# Nanobody substitutions against a bacterial nuclear transport factor 2 family protein

Target sequence: MASAVDLWHQCVENASLNPEMMTEDVVFHSPYVYTPIKGKINVSRYLEAAGMVFLNSNFRYIEEIIGDKQACLVFEVTINDLYVNGVDYLIWNDQQKLTEIRVFIRPFEALNEIKKFMVKYL

Starting nanobody (numbered sequentially, not by an antibody scheme): EVQLVESGGGLVQPGGSLRLSCAASGFTLIPYAMAWYRQAPGKGRELVAGILRSGITLYADSVKGRFTISRDNAKNTLYLQMNSLRPEDTAVYYCAAYSPGSVDDNDIGGYWGQGTLVTVSS

The predicted pose of the binder on its target:
Amino acid sequence: MASAVDLWHQCVENASLNPEMMTEDVVFHSPYVYTPIKGKINVSRYLEAAGMVFLNSNFRYIEEIIGDKQACLVFEVTINDLYVNGVDYLIWNDQQKLTEIRVFIRPFEALNEIKKFMVKYL
Amino acid sequence: EVQLVESGGGLVQPGGSLRLSCAASGFTLIPYAMAWYRQAPGKGRELVAGILRSGITLYADSVKGRFTISRDNAKNTLYLQMNSLRPEDTAVYYCAAYSPGSVDDNDIGGYWGQGTLVTVSS
Repeated sequence: MASAVDLWHQCVENASLNPEMMTEDVVFHSPYVYTPIKGKINVSRYLEAAGMVFLNSNFRYIEEIIGDKQACLVFEVTINDLYVNGVDYLIWNDQQKLTEIRVFIRPFEALNEIKKFMVKYL
Repeated sequence: EVQLVESGGGLVQPGGSLRLSCAASGFTLIPYAMAWYRQAPGKGRELVAGILRSGITLYADSVKGRFTISRDNAKNTLYLQMNSLRPEDTAVYYCAAYSPGSVDDNDIGGYWGQGTLVTVSS
């Protein structure tokens, strides 16, 4: 059984979403809006848009802290000459399917710029 | 005006097959993520299958391997091929389309069909 983190890395490396890595009732907490995004199809729409924002970028994970059923994957990327630093916080169940995803981004200027690009792909 | 109209429901024996169609009028399906939902008597609506703007598909665990979602952009029509039907698949099936560019991701879609009844009975 492939680990949730391995599947996540495959999706990021291939710029190709795999909806089967998530539960039907997965919850995503975006860095842009307060209201959580609920459900596999809604979360898939957001993750696909995020993949388009970072397509052909220098996106990379620089630090990974992996626990039993959760992980923090720290990333860096440059978008329109803006430095972006963030965390993908992943939580999964006993079947290695993601149940919760939270994304944090700094600094504020980067957060605003990325939000504009997300709207284009949603 | 935008309309989604489902067809193809009916009575079928366990193990049988049905093909549902959802014809769209008043808009082009191409930029939309779309889904099939179902609602059994006394229960809430649940996701059955979805198709993202990119064409990536997703399925509820209960129908995986038996149902196939697809769309024909030239005919502006979404399909659900249902094979190996079980009594538990008995429900009203609804077609839904997600509004492009929406930032409110808890809205499953701005557009819903009226539904088509599928009854699986021995």

All structures and effects on binding here are model predictions, with no experiment behind them.

## Candidate 1

What do Ala35Tyr, Leu52Gly, Gly101Phe and Asp105Gln do to the starting nanobody?

Result: They are expected to reduce affinity sharply, so the start is kept. Originally, Leu52 in CDR2 rests against target Ser44 and Glu48, and Ala35 grazes target Ile41. In CDR3, Gly101 shares a backbone hydrogen bond with target Leu122, and Asp105 forms a salt bridge with target Arg45. The candidate cannot be placed reliably, but losing leucine's bulk and aspartate's charge may contribute.

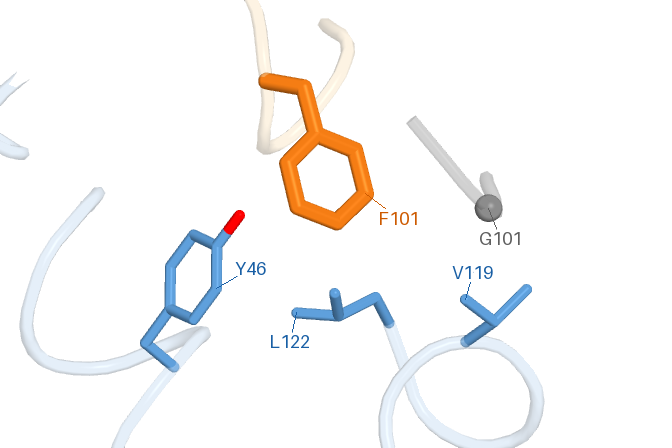
Gly101Phe laid onto the earlier pose, with the old residue gray, the new orange, and target Tyr46, Val119 and Leu122 blue. The close-ups each come from a single predicted structure, whose polar contacts are dashed; a bond that most other predictions lack is treated as absent in the text.

## Candidate 2

How does CDR2 take Gly50Arg, Ile56Phe, Thr57Asn and Leu58Arg?

Result: This candidate underperforms badly in silico and is dropped. In the start, binder Ile56 and Leu58 together cover target Leu17, Pro19, Lys40 and Ile41. No dependable pose emerges, though arginine plausibly suits this largely nonpolar patch poorly, especially beside a lysine.

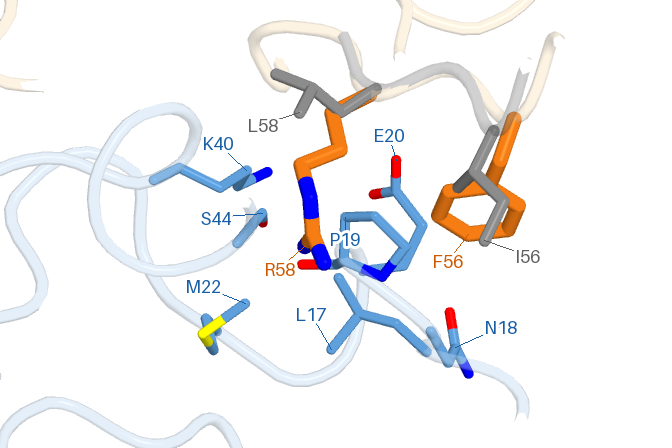
Leu58Arg and Ile56Phe overlaid on the earlier pose, near target Leu17, Pro19 and Lys40.

## Candidate 3

What follows from Gly50Glu, Thr57Leu, Leu58Phe and Ile108Tyr?

Result: Predicted affinity falls steeply, and the start stands. Binder Gly50, Thr57 and Ile108 only brush target Ile41, Pro19 and Asn42, respectively. The new arrangement is uncertain; glutamate or phenylalanine might crowd target Ile41, where binder Leu58 normally sits.

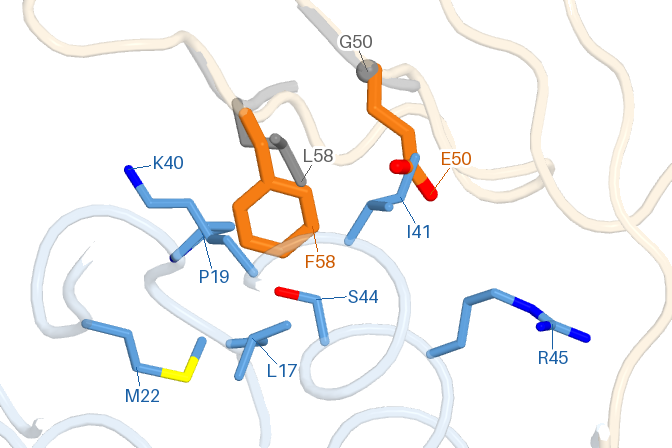
Leu58Phe and Gly50Glu on the earlier pose, with target Pro19, Lys40 and Ile41.

## Candidate 4

How do Ala33Ile, Ile51Lys and Leu52Phe fare?

Result: The set underperforms the start by a wide margin in silico and is discarded. Ala33 in CDR1 originally lies against target Arg45, next to the Ser44 that binder Leu52 touches. Larger side chains may not fit against this target helix, although no reliable pose confirms it.

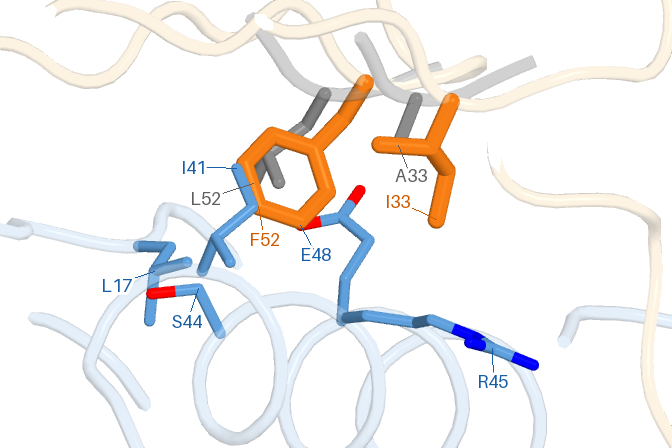
Leu52Phe and Ala33Ile beside target Ser44, Arg45 and Glu48.

## Candidate 5

What happens with Leu52Tyr, Arg53Asn, Ile56Val and Ile108Gln?

Result: A large loss of affinity is expected, and none is retained. Of the replaced binder residues, Leu52 and Ile56 make the substantial contacts. Enlarging one and shortening the other could spoil CDR2's fit, but the new contacts are unresolved.

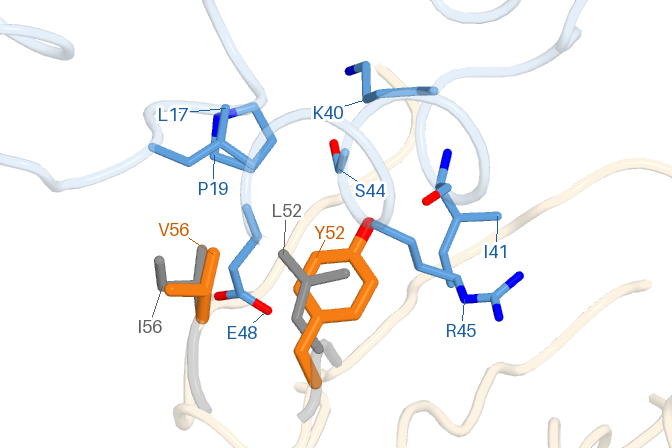
Leu52Tyr and Ile56Val on the earlier pose, with target Leu17, Pro19, Ser44 and Glu48.

## Candidate 6

How do Ile51Met, Thr57Trp and Asp107His compare with the start?

Result: They underperform heavily in silico and are set aside. The original residues only skim target Ile41, Pro19 and Asn42, respectively, and the candidate has no trustworthy placement. The contacts do not explain the loss.

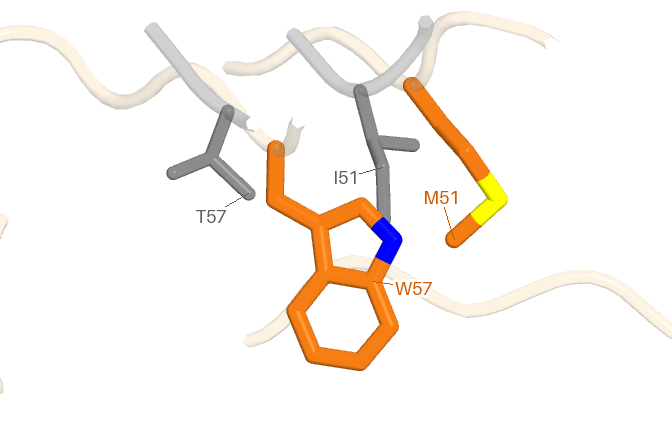
Thr57Trp and Ile51Met, with no target residue near enough to draw.

## Candidate 7

What is the effect of Ile56Leu, Ser99Asp, Gly101Ala and Ser102Gly?

Result: They are expected to reduce affinity greatly, leaving the start in place. Binder Ser99 and Ser102 lightly touch target Arg45 and Leu122, flanking the backbone bond made by binder Gly101. Altered CDR3 flexibility is a possible cause, though the bound geometry is uncertain.

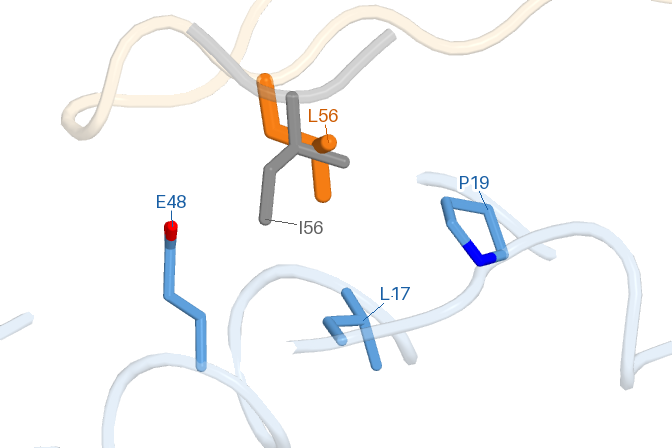
Ile56Leu with target Leu17, Pro19 and Glu48.

## Candidate 8

Where do Leu52Ile, Arg53Leu and Tyr59Trp leave the design?

Result: It falls far behind in silico, so the start remains the best design so far. Binder Arg53 and Tyr59 originally make only marginal contact. Isoleucine branches nearer the backbone than leucine and may fit target Ser44 and Glu48 less well, but no credible pose tests this.

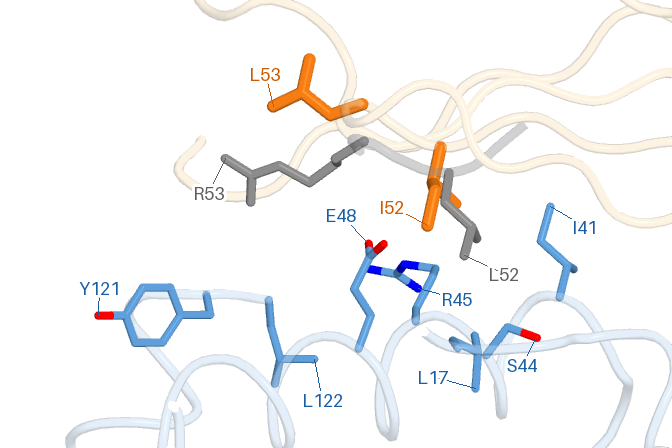
Leu52Ile and Arg53Leu on the earlier pose, near target Ser44, Glu48 and Tyr121.

## Candidate 9

What comes of Ile56Thr, Asp107Asn and Gly109Pro?

Result: They are expected to enhance affinity greatly, and all are carried forward. Where Asp107 only grazes target Asn42, Asn107 hydrogen-bonds to the backbone of target Pro36 and Lys38, lies against Ile37, and bonds to Asn42 through its own backbone. Unlike aspartate, an amide can donate hydrogen bonds to backbone carbonyls, which may explain the fit.

Thr56 keeps target Pro19 but gives up Leu17, while Pro109 makes no lasting contact. Elsewhere, binder Leu47, Arg53 and Asp61 settle against target Ile41, Tyr121 and Glu24, respectively. No substitution is tested alone, so none earns sole credit.

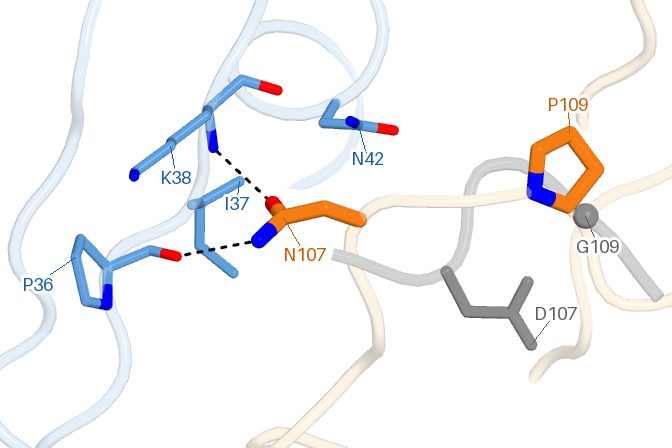
Asp107Asn and Gly109Pro with target Pro36, Ile37, Lys38 and Asn42.

## Candidate 10

How does this design respond to Gly50Lys, Arg53Tyr and Asn107Phe?

Result: The variant strongly underperforms candidate 9 in silico and is dropped. Phenylalanine cannot reproduce Asn107's side-chain bonds to target Pro36 and Lys38, and replacing Arg53 risks its bond to the backbone of target Tyr121. Both explanations are inferences, since the pose is unresolved.

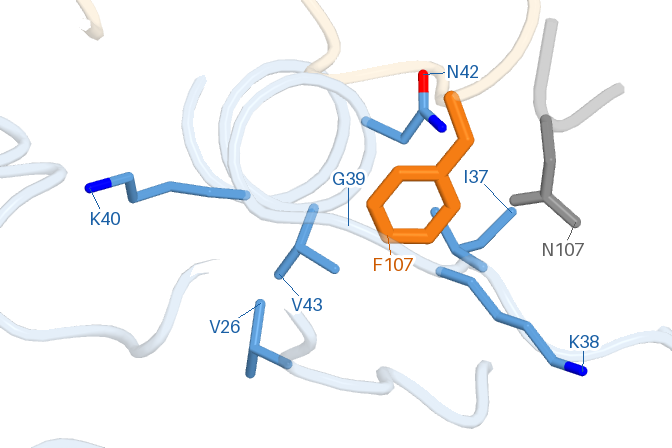
Asn107Phe on the earlier pose, beside target Ile37, Lys38 and Asn42.

## Candidate 11

What do Ile30Arg, Tyr32Lys, Gly101Asp and Asn106Pro change?

Result: This set outperforms candidate 9 in silico and becomes the best design so far. Asn106 has no persistent contact in candidate 9, whereas Pro106 nestles against target Thr35 and Ile37 and hydrogen-bonds through its backbone to target Arg45. Its ring may supply nonpolar surface and steady the loop.

Asp101 loses the backbone bond to target Leu122, which binder Pro100 now touches. Binder Arg53 and Asp61 also lose hydrogen bonds, though Asp61 escapes the like charge of target Glu20. Binder positions 30 and 32 make no stable contact before or after, and individual contributions remain unseparated.

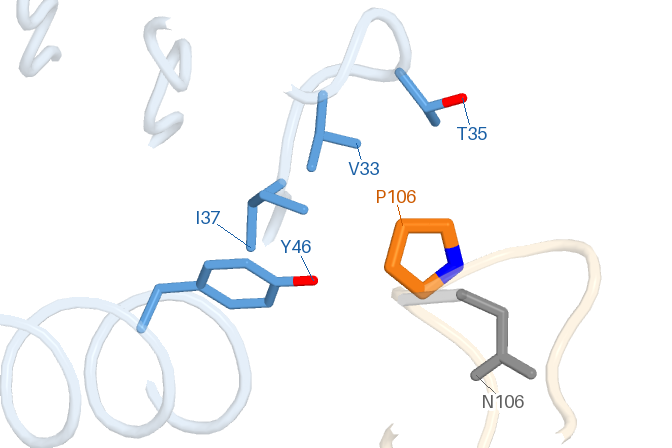
Asn106Pro among target Val33, Thr35, Ile37 and Tyr46.

## Candidate 12

How do Arg53Lys, Ser54Gln, Pro100Leu and Pro106Ala perform?

Result: Expected affinity drops sharply, so candidate 11 stays. Ala106 keeps the backbone bond to target Arg45 but loses Thr35 and Ile37. Gln54 touches target Glu48 and Met52 and keeps its backbone bond to Glu48, but lacks serine's side-chain bond. Lys53 trades target Tyr121 for bonds to Glu48 and Lys120, while Leu100 retains target Leu122. The lost contacts may outweigh the new ones.

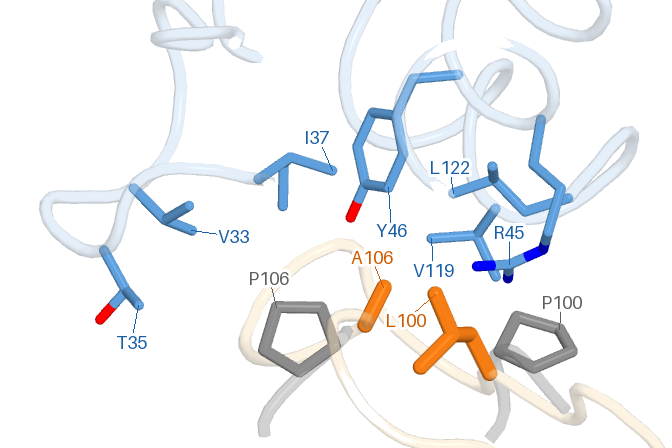
Pro106Ala and Pro100Leu with target Thr35, Ile37, Arg45 and Leu122.

## Candidate 13

What about Arg53Lys, Ser54Asn and Tyr98Glu?

Result: They underperform severely in silico and are not kept. In candidate 11, Ser54 bonds to target Glu48 and Tyr98 lies across target Ile41 and Arg45. Glutamate could pair with that arginine but probably cannot replace the ring's broad surface. The new binding mode is uncertain.

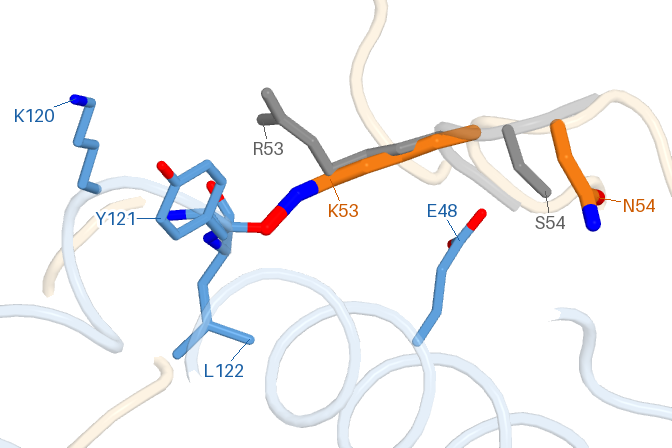
Arg53Lys and Ser54Asn near target Glu48, Lys120 and Tyr121.

## Candidate 14

How does CDR2 respond to Leu52Pro, Arg53Tyr and Ser54Arg?

Result: The combination is expected to reduce affinity substantially, and candidate 11 stands. Pro52 exchanges target Ser44 for Arg45, and Tyr53 touches target Met52 and Tyr121. Arg54 reaches target Ala15 and Met52 but abandons the bonds to Glu48. Binder Thr56 bonds to that glutamate instead, leaving target Pro19, while binder Tyr98 and Pro100 lose target Ile41 and Leu122. The disturbance seems to spread beyond CDR2.

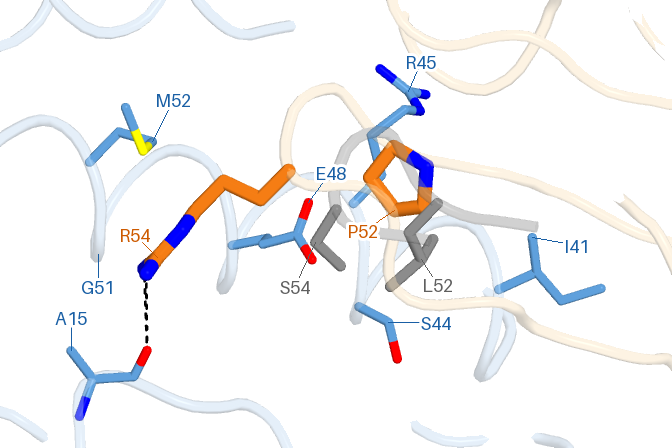
Leu52Pro and Ser54Arg with target Ala15, Arg45, Glu48 and Met52.

## Candidate 15

What results from Ala35Leu, Tyr98Asp and Asn107Leu?

Result: This candidate greatly underperforms the best design so far in silico and is discarded. The pose shifts, and the new residues all contact target Arg45, Asp98 through a salt bridge. That apparently cannot repay losing Tyr98's aromatic surface, Asn107's bonds to the target backbone and binder Ala33's contact with Arg45.

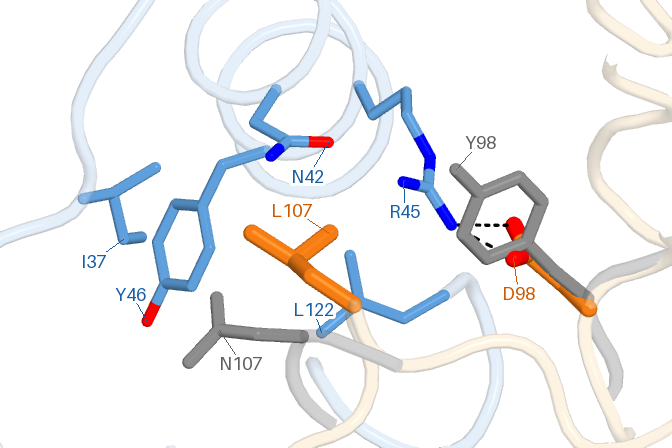
Asn107Leu and Tyr98Asp near target Ile37, Asn42 and Arg45, with the old binder laid onto the new pose.

## Candidate 16

How do Leu52Trp, Arg53Ile and Leu58Val fare?

Result: Much lower affinity is predicted, and they are dropped. Trp52 spreads over target Ile41, Arg45 and Glu48 and bonds to Ser44, while Ile53 keeps target Tyr121. However, binder Val58 and Thr56 lose target Pro19, Ser54 loses its backbone bond to target Glu48, and Tyr98 leaves target Ile41. The bulky indole may displace its neighbours, and valine may be too short.

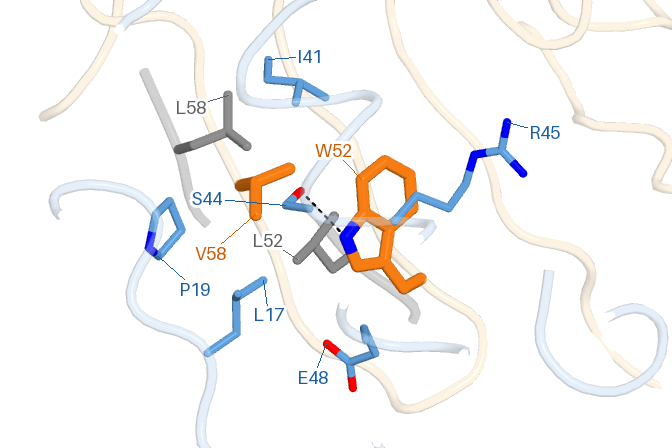
Leu52Trp and Leu58Val with target Pro19, Ile41, Ser44 and Glu48.

## What this target wants from a binder

Candidate 11 is the overall best, far outperforming the start in silico with a confidently modelled interface. It carries Ile30Arg, Tyr32Lys, Ile56Thr, Gly101Asp, Asn106Pro, Asp107Asn and Gly109Pro.

Final sequence: EVQLVESGGGLVQPGGSLRLSCAASGFTLRPKAMAWYRQAPGKGRELVAGILRSGTTLYADSVKGRFTISRDNAKNTLYLQMNSLRPEDTAVYYCAAYSPDSVDDPNIPGYWGQGTLVTVSS

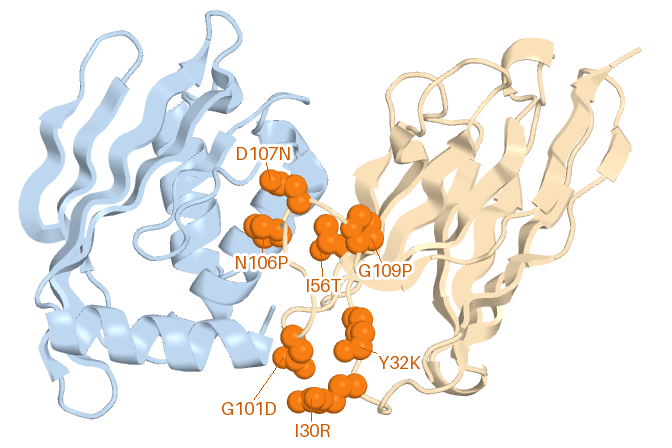
The final complex, with the target pale blue, the binder pale orange and side chains that differ from the start as orange spheres.

In CDR3, the predictions favor an amide at 107 to bond with the backbone of target Pro36 and Lys38, and proline at 106 against target Thr35 and Ile37. They also favor an aromatic ring at 98 across target Ile41 and Arg45, with nonpolar contact from 100 to target Leu122.

In CDR2, they favor leucine at 52 against target Ser44 and Glu48, a small hydroxyl at 54 for that glutamate, and threonine at 56 with leucine at 58 over target Pro19. Binder Ala33, Leu47 and Arg53 add packing, and Lys64 pairs with target Glu20.

They disfavor sets that replace binder Leu52 or Leu58, put a charge at 50, make 98 acidic or make 107 hydrophobic. Because substitutions always come in groups, these preferences are inferred, but new contacts repeatedly fail to compensate for disturbing established ones.